Fitting a nanobody to a Clostridium Se/S carrier-like domain

How can one binder suit a surface where oily and charged groups lie side by side? That is the problem posed by this site on a putative Se/S carrier protein-like domain-containing protein from Clostridium. A helix, strands and loops offer hydrophobic side chains to cover, along with charges and backbone groups that need partners once water is displaced. All structures and binding outcomes here are predictions from a model of the interface, and none is measured.

The target sequence is MEQTNYYILFPSHTEGMKMDSLLSKNKIKHTIVPTPRELSKSCGICIMYNKSDESIIRKLIKDNEIKISGLHSLTKTIKSFYT

The starting nanobody is QVKLEESGGGLVQAGGSLRLSCAASERASRIVLTAWFRQAPGAEREFVAVIFWRGGSAYYADSVKGRFTISRDNAKVTVYLQMNNLKREDTAVYFCAVKVRDPSDNRYAQTRYWGQGTQVTVSS

Computed backbone of the complex, before any changes:
Amino acid sequence: MEQTNYYILFPSHTEGMKMDSLLSKNKIKHTIVPTPRELSKSCGICIMYNKSDESIIRKLIKDNEIKISGLHSLTKTIKSFYT
Amino acid sequence: QVKLEESGGGLVQAGGSLRLSCAASERASRIVLTAWFRQAPGAEREFVAVIFWRGGSAYYADSVKGRFTISRDNAKVTVYLQMNNLKREDTAVYFCAVKVRDPSDNRYAQTRYWGQGTQVTVSS
């Protein structure tokens, strides 16, 4: 099964933590993770988000002048979630 | 419902050191990261440092890099912030925060909990 994850990359850790706070305030589900090695051109943290929220995320970034390095995706083959 | 207990703040002369502690009431395996923030009067709360519990990767704001070190103790479920060569501009209330995995949604849900804050005052 393939799974695509979507990431916001940041030029600094401060911008990443700002975005984390902003998404929490707006009750948008998201996850801070260490930046995947495939995307290692930015700082060491990034945010995973649901693709369905991308439009509101772009609006929040623009309206709050959050600096980002970009929105990126990675697709991986994953195991079954039976546990 | 995660409780955070901060300690180690106080008054210190410029050039001195302090060590802040943040003990969490949650299992270490459920904690994604612990971060320190600080807030001076009249200013916005700003990021200081973060450590990821899995793997132990740590990252710092530029203003503290090289002077502050964040670390963790898995057994005590406690994060430390060692602050060396303190400056007057480091004066602030320091808050720890943890992000914990949401048991209902492992992929995209993390809940942040804040400590009460501990005052750090750097005098000349």

Residues are numbered sequentially along each chain, without an antibody numbering scheme. Every substitution is in the nanobody, and each mutant is compared with the parent sequence, meaning the best design up to that point.

What happens with K99Y and R112K? In the binder's CDR3 loop, K99 and R112 both form salt bridges with the target's D20, and they hydrogen bond to its H30 and S21, respectively. Predicted affinity is far higher, and this mutant becomes the parent sequence. Y99 hydrogen bonds to D20 and lies against both D20 and I32, while K112 keeps a salt bridge to D20 and bonds to S24. A ring that serves an acid and covers a hydrophobic neighbor may suit this spot, though this pair alone cannot assign the credit.

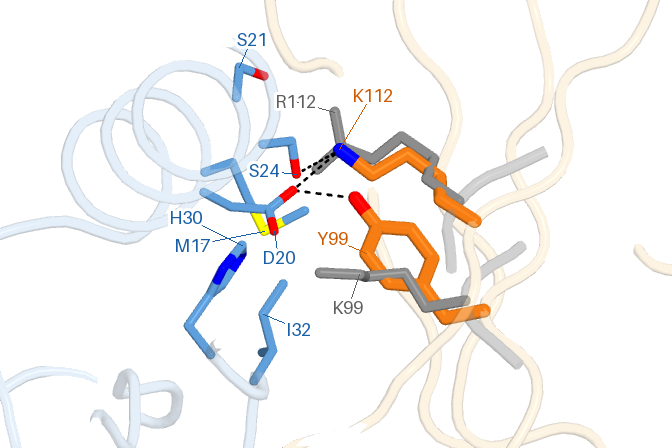
K99Y and R112K are shown near the target's M17, D20, S21, S24, H30 and I32, with old side chains gray, new ones orange and target residues blue. Each close-up shows one of several predicted models, with close polar atoms joined by dashes; the text follows the consensus of the predictions, so the two can differ.

How do S29D and D105G fare? The binder's S29, in CDR1, has no lasting contact with the target, and D105, in CDR3, now only grazes the target's K29. The pair is expected to help, and both substitutions are carried forward. Neither new residue holds a contact, and the binder's R107 leaves the target's Q3, so the contacts do not explain the gain.

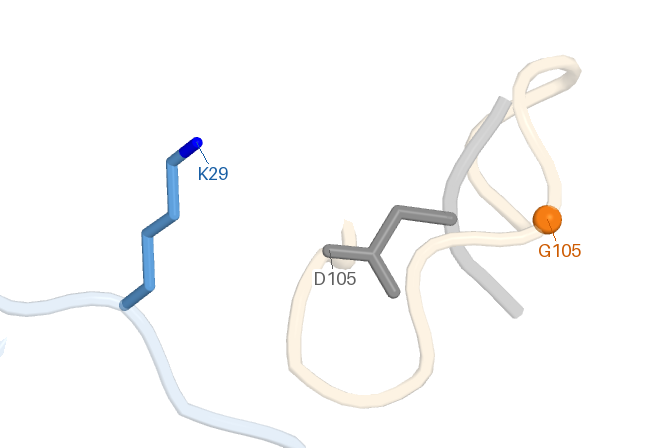
D105G is shown with the target's K29.

What about F52I with Q110S? F52, in CDR2, rests on the target's V33, P34 and I45. Q110, in CDR3, lies against the target's T31 and hydrogen bonds to it and to the backbone of I32. By the model, this mutant is far less likely to bind, and the parent sequence stays. No reliable bound arrangement emerges, so there are no new contacts to read. Both side chains shrink, and either may fall short of its partners.

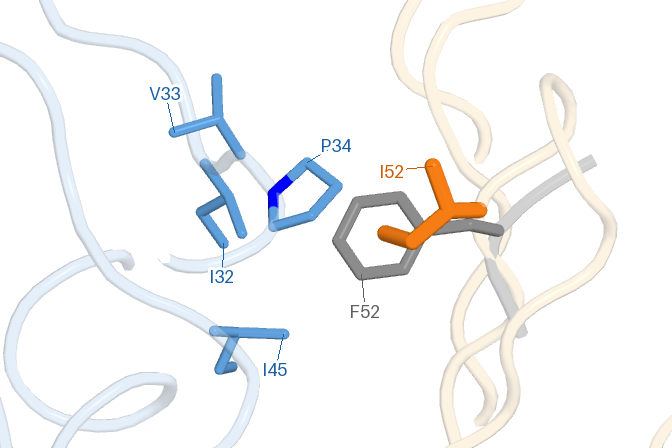
F52I is shown with the target's I32, V33, P34 and I45.

Do L33I and N106D make a difference? L33, in CDR1, touches the target's I32, and N106, in CDR3, brushes its K29. The pair is predicted to be harmless but no better, and it is not kept. I33 still meets I32, and D106 makes a salt bridge with K29. Charges pay a price for leaving water, which may be why the new bridge brings no visible gain.

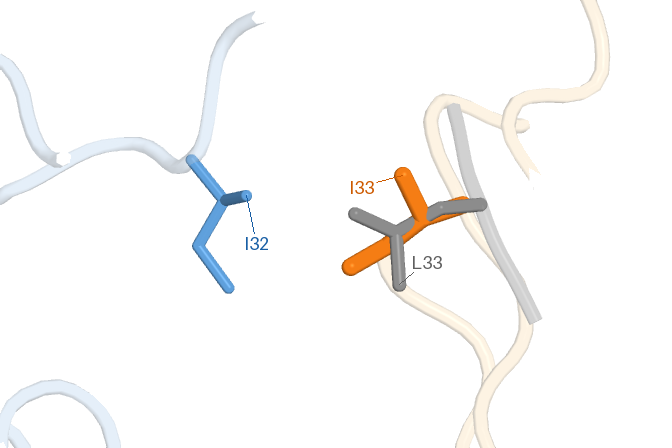
L33I is shown with the target's I32.

What follows from F52M and R107L? F52 covers the target's V33, P34 and I45, while R107, in CDR3, hydrogen bonds to its N5 and leans on M48. The pair is predicted to impair binding severely and is set aside. M52 reaches only P34, and L107 has just a backbone hydrogen bond to the target's T31, while the binder's Q110 loses its own bond to T31. Both less hydrophobic cover and lost polar contacts could contribute.

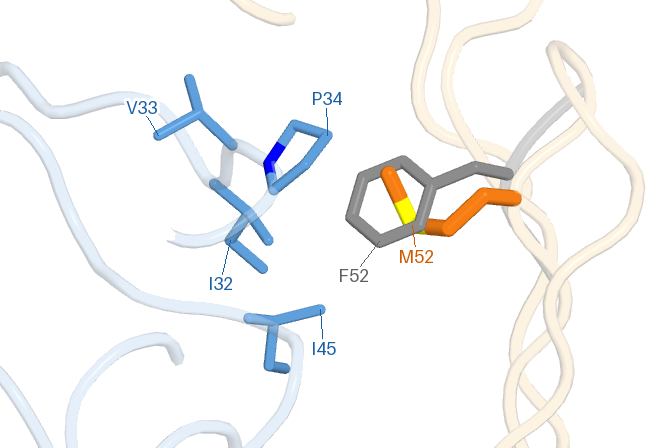
F52M is shown with the target's I32, V33, P34 and I45.

How does the interface respond to Y59E and K112L? Y59, in CDR2, lies across the target's H13, G44 and I45, and K112 pairs with its D20. Predicted affinity is much lower, so neither is retained. E59 touches only G44, L112 has no stable partner, and the binder's framework residue F47 slips off the target's M17. Losing a broad ring and a complementary charge together probably weakens two parts of the interface.

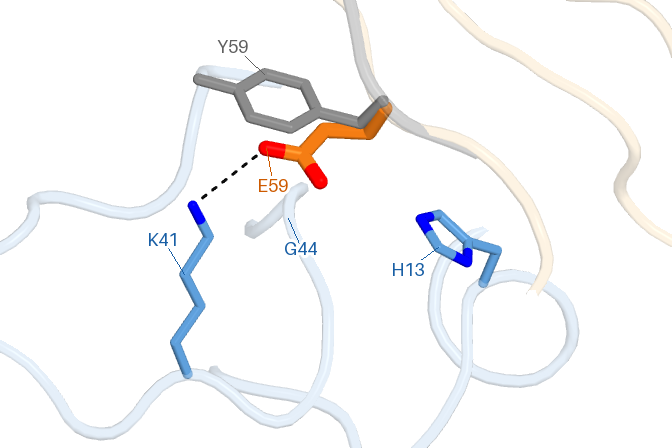
Y59E is shown with the target's H13, K41 and G44, with the old binder laid onto the new pose.

What does A109F do on its own? A109, in CDR3, makes only faint contact with the target's H30. Predicted affinity is about the same, and alanine stays. F109 settles against the target's K29, and the binder's K112 picks up a hydrogen bond to S24. The position seems to have room for a ring without much use for one.

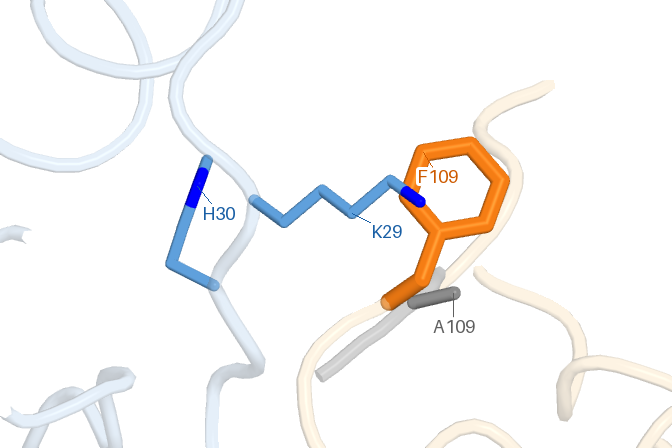
A109F is shown with the target's K29 and H30.

Where do Y59L and R107H lead? Y59 spans the target's H13, G44 and I45, and R107 reaches its N5 and M48. This mutant is expected to hurt binding badly and is dropped. L59 keeps all three partners, but H107 has only a backbone bond to the target's T31. The binder's A109 gains a backbone bond to T31, while its Y108 leaves K29 and its Q110 loses the bond to T31. Those shifts point toward a disturbed CDR3, although leucine may also fit less well than tyrosine.

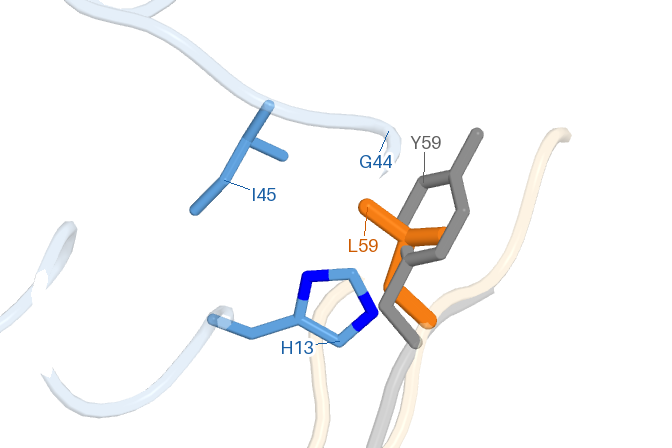
Y59L is shown with the target's H13, G44 and I45.

What of F52I combined with R107T? In the parent sequence, F52 meets the target's V33, P34 and I45, and R107 meets its N5 and M48. The combination is predicted to be very harmful and is not adopted. I52 scarcely reaches I45, and T107 makes only the backbone bond to the target's T31. Again Y108 leaves the target's K29 and Q110 loses its bond to T31, hinting that the long arginine helps to position the loop.

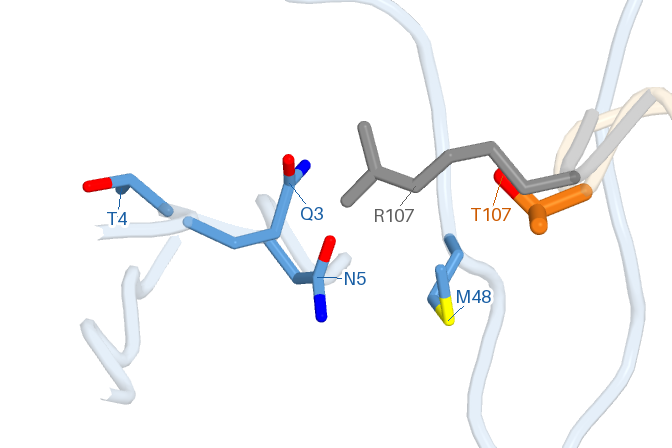
R107T is shown with the target's Q3, T4, N5 and M48.

How do Y99L and R107P turn out? Y99 bonds to the target's D20 and covers I32, while R107 bonds to its N5 and touches M48. The model rates binding as far less likely, leaving the parent sequence in place. It finds no dependable pose for the complex. Neither new side chain can donate a hydrogen bond, and proline also restricts the backbone, so there are several possible causes.

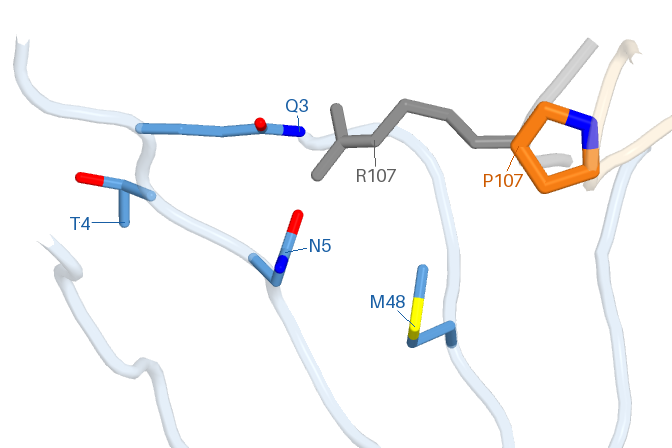
R107P is shown with the target's Q3, T4, N5 and M48.

What is the effect of L33A with Q110L? L33 rests on the target's I32, and Q110 hydrogen bonds to its T31 and the I32 backbone. Predicted affinity falls steeply, and the pair is discarded. A33 hardly reaches I32, and L110 touches T31 without either hydrogen bond. A new backbone bond from the binder's Y60 to the target's H13 apparently cannot offset the weaker hold around I32.

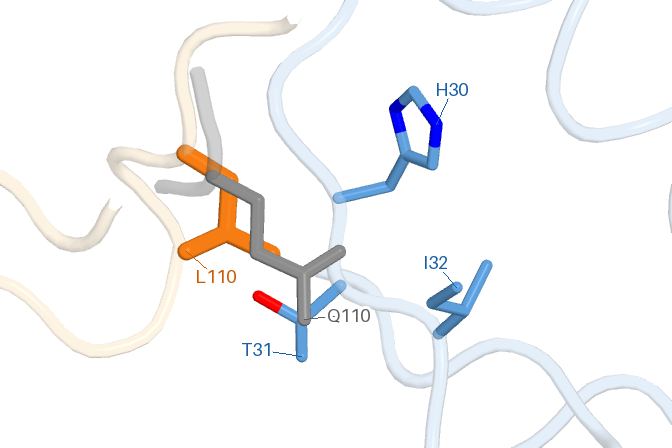
Q110L is shown with the target's H30, T31 and I32.

And Y59Q with Y108L? Y59 covers the target's H13, G44 and I45. Y108, in CDR3, lies among its K29, M48, Y49 and N50 and shares a backbone-to-backbone hydrogen bond with H30. The pair is expected to hurt, so both tyrosines stay. Q59 bonds to H13 and the G44 backbone but gives up I45, while L108 keeps all the old partners and the backbone bond. The loss may reflect the smaller surface of either replacement, and it shows that extra hydrogen bonds need not improve a design.

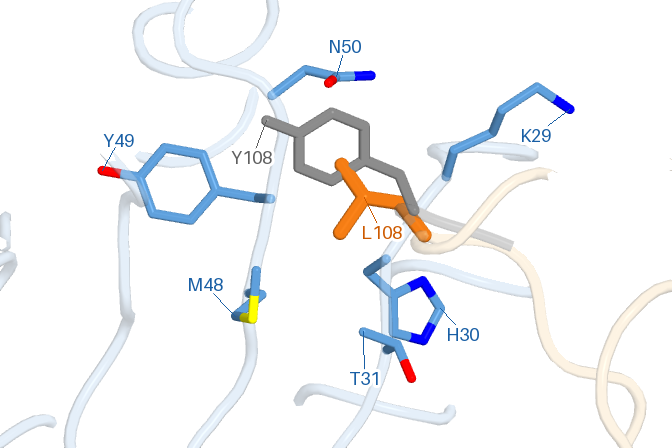
Y108L is shown with the target's K29, H30, T31, M48, Y49 and N50.

What happens when S57I accompanies Q110L? S57, in CDR2, has no regular partner on the target, while Q110 bonds to T31 and the I32 backbone there. This mutant is predicted to impair binding and is not kept. I57 also finds no partner, and L110 again touches T31 without hydrogen bonds, making it the likelier cause. The drop is milder than with L33A, which suggests that shortening L33 has a cost of its own.

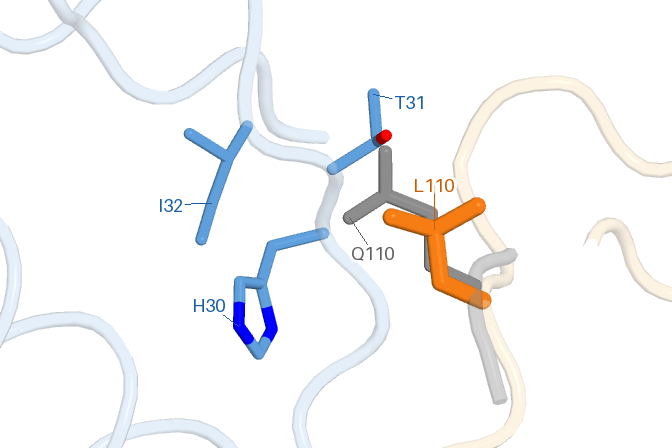
Q110L is shown beside the target's H30, T31 and I32.

How does Y99W compare? Y99 hydrogen bonds to the target's D20 and lies against D20 and I32. The substitution is predicted to be neutral, and tyrosine remains. W99 preserves those contacts and adds the target's M17, though the binder's Y59 loses touch with I45. Both residues combine an aromatic surface with a hydrogen bond donor, which probably lets them do the same job.

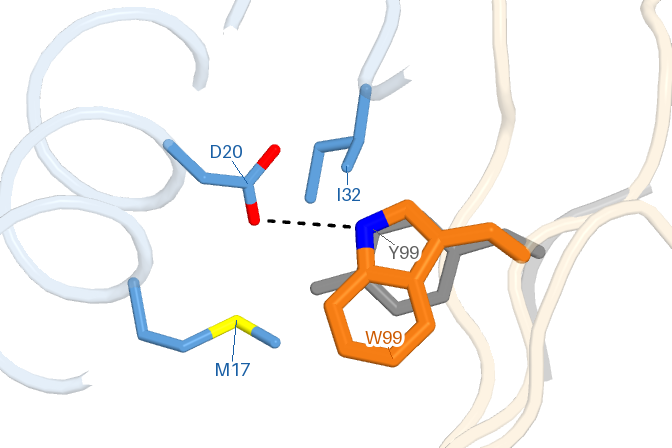
Y99W is shown with the target's M17, D20 and I32.

What comes of R101P? R101 sits in CDR3 without any sustained contact with the target. The substitution is predicted to be helpful, and it joins the parent sequence. P101 makes no lasting contact either, but the binder's A109 now lies against the target's K29, and K112 regains a bond to S24. Proline may steady the loop in a useful shape, though the contacts do not establish this.

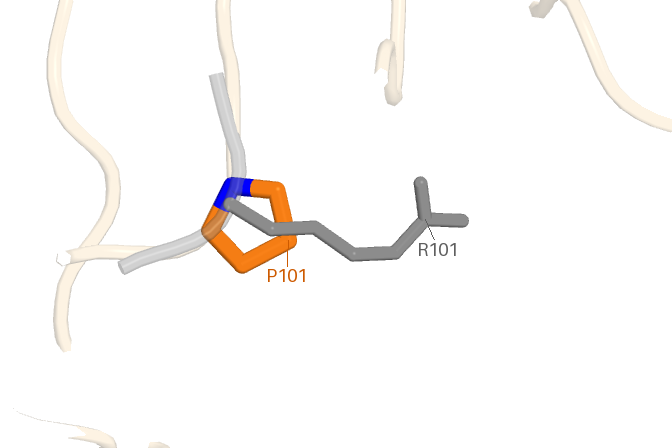
R101P is shown with no target residue close enough to be drawn.

How do F52Y and Y99N perform? F52 now covers the target's I32, V33, P34 and I45, and Y99 engages its D20 and I32. By the model the mutant is much less likely to bind, and it is passed over. Y52 trades the hydrophobic patch for contact and a hydrogen bond with the target's H13, while N99 keeps only the bond to D20. The binder's L33 and V50 gain the target's M17 and its F47 gains T14, but Y59 loses G44 and I45, and Y108 loses K29. The binder seems to shift toward the helix, and either substitution could be responsible.

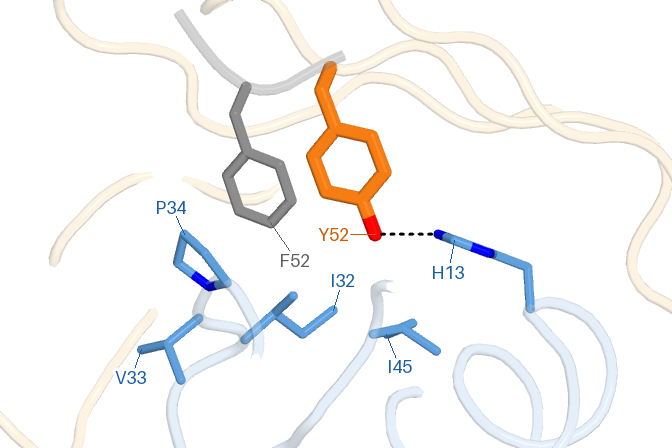
F52Y is shown with the target's H13, I32, V33, P34 and I45.

What if Y99K restores the original lysine? Y99 gives the target's D20 a hydrogen bond while lying against it and I32. Predicted affinity is far lower, so tyrosine is retained. K99 forms a salt bridge with D20 but leaves I32, and the binder's K112 loses its bond to S24. This single substitution suggests that the ring is worth more here than a second positive charge, and that K99Y supplied much of the earlier gain.

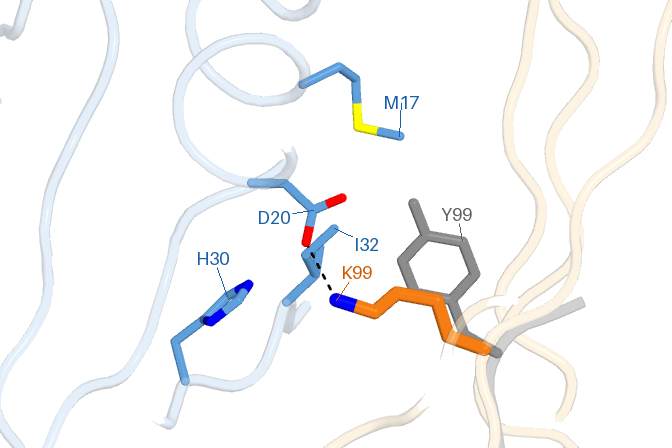
Y99K is shown with the target's M17, D20, H30 and I32.

What does Q110L do by itself? Q110 lies against the target's T31 and hydrogen bonds to the I32 backbone. The substitution is predicted to be harmful, and glutamine stays. L110 still touches T31 but cannot make the hydrogen bond. The likely lesson is that this strand's backbone needs a polar partner, which a hydrocarbon of similar size cannot supply.

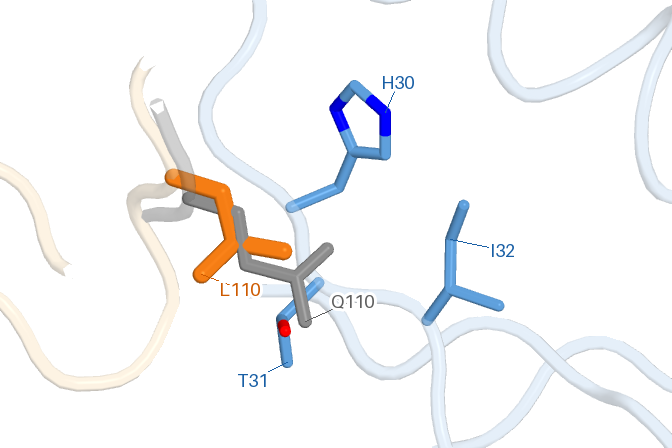
Q110L is shown near the target's H30, T31 and I32.

The best design overall carries S29D, K99Y, R101P, D105G and R112K. Its predicted affinity is far higher than that of the starting nanobody, and its interface is modeled with confidence.

Its sequence is QVKLEESGGGLVQAGGSLRLSCAASERADRIVLTAWFRQAPGAEREFVAVIFWRGGSAYYADSVKGRFTISRDNAKVTVYLQMNNLKREDTAVYFCAVYVPDPSGNRYAQTKYWGQGTQVTVSS

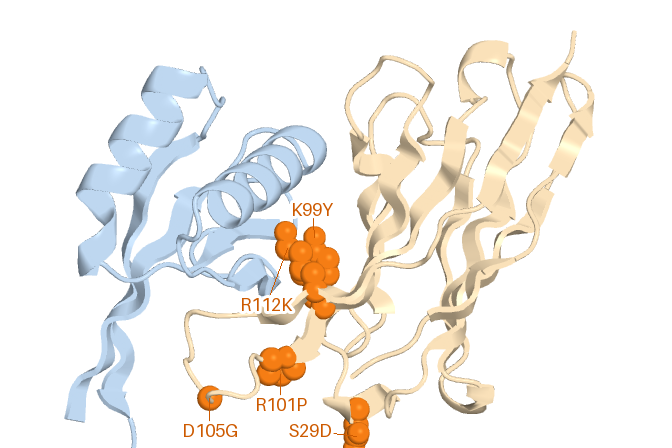
The whole final complex is shown with the target pale blue, the binder pale orange and the side chains that differ from the start as orange spheres.

So what does this target want from a binder? The predictions favor an aromatic hydrogen bond donor at binder position 99, tyrosine or tryptophan, to serve the target's D20 and cover I32, and glutamine at 110 to bond to the I32 backbone. They favor proline at 101, apparently for indirect reasons. Single substitutions support these three preferences.

Paired substitutions give less certain support to the rest. The predictions favor F52 over the target's I32, V33, P34 and I45, Y59 across its H13, G44 and I45, and leucine or isoleucine at 33 against I32. They also favor R107 reaching the target's N5, Y108 beside its M48 and Y49, and a positive charge at 112 facing D20. The framework residues F37 and F47, never varied, cover the target's M17.

The predictions argue against lysine at 99 and leucine at 110 and, more tentatively, against shrinking the contacting rings or replacing R107. An added salt bridge or ring beside the target's K29 is expected to bring little.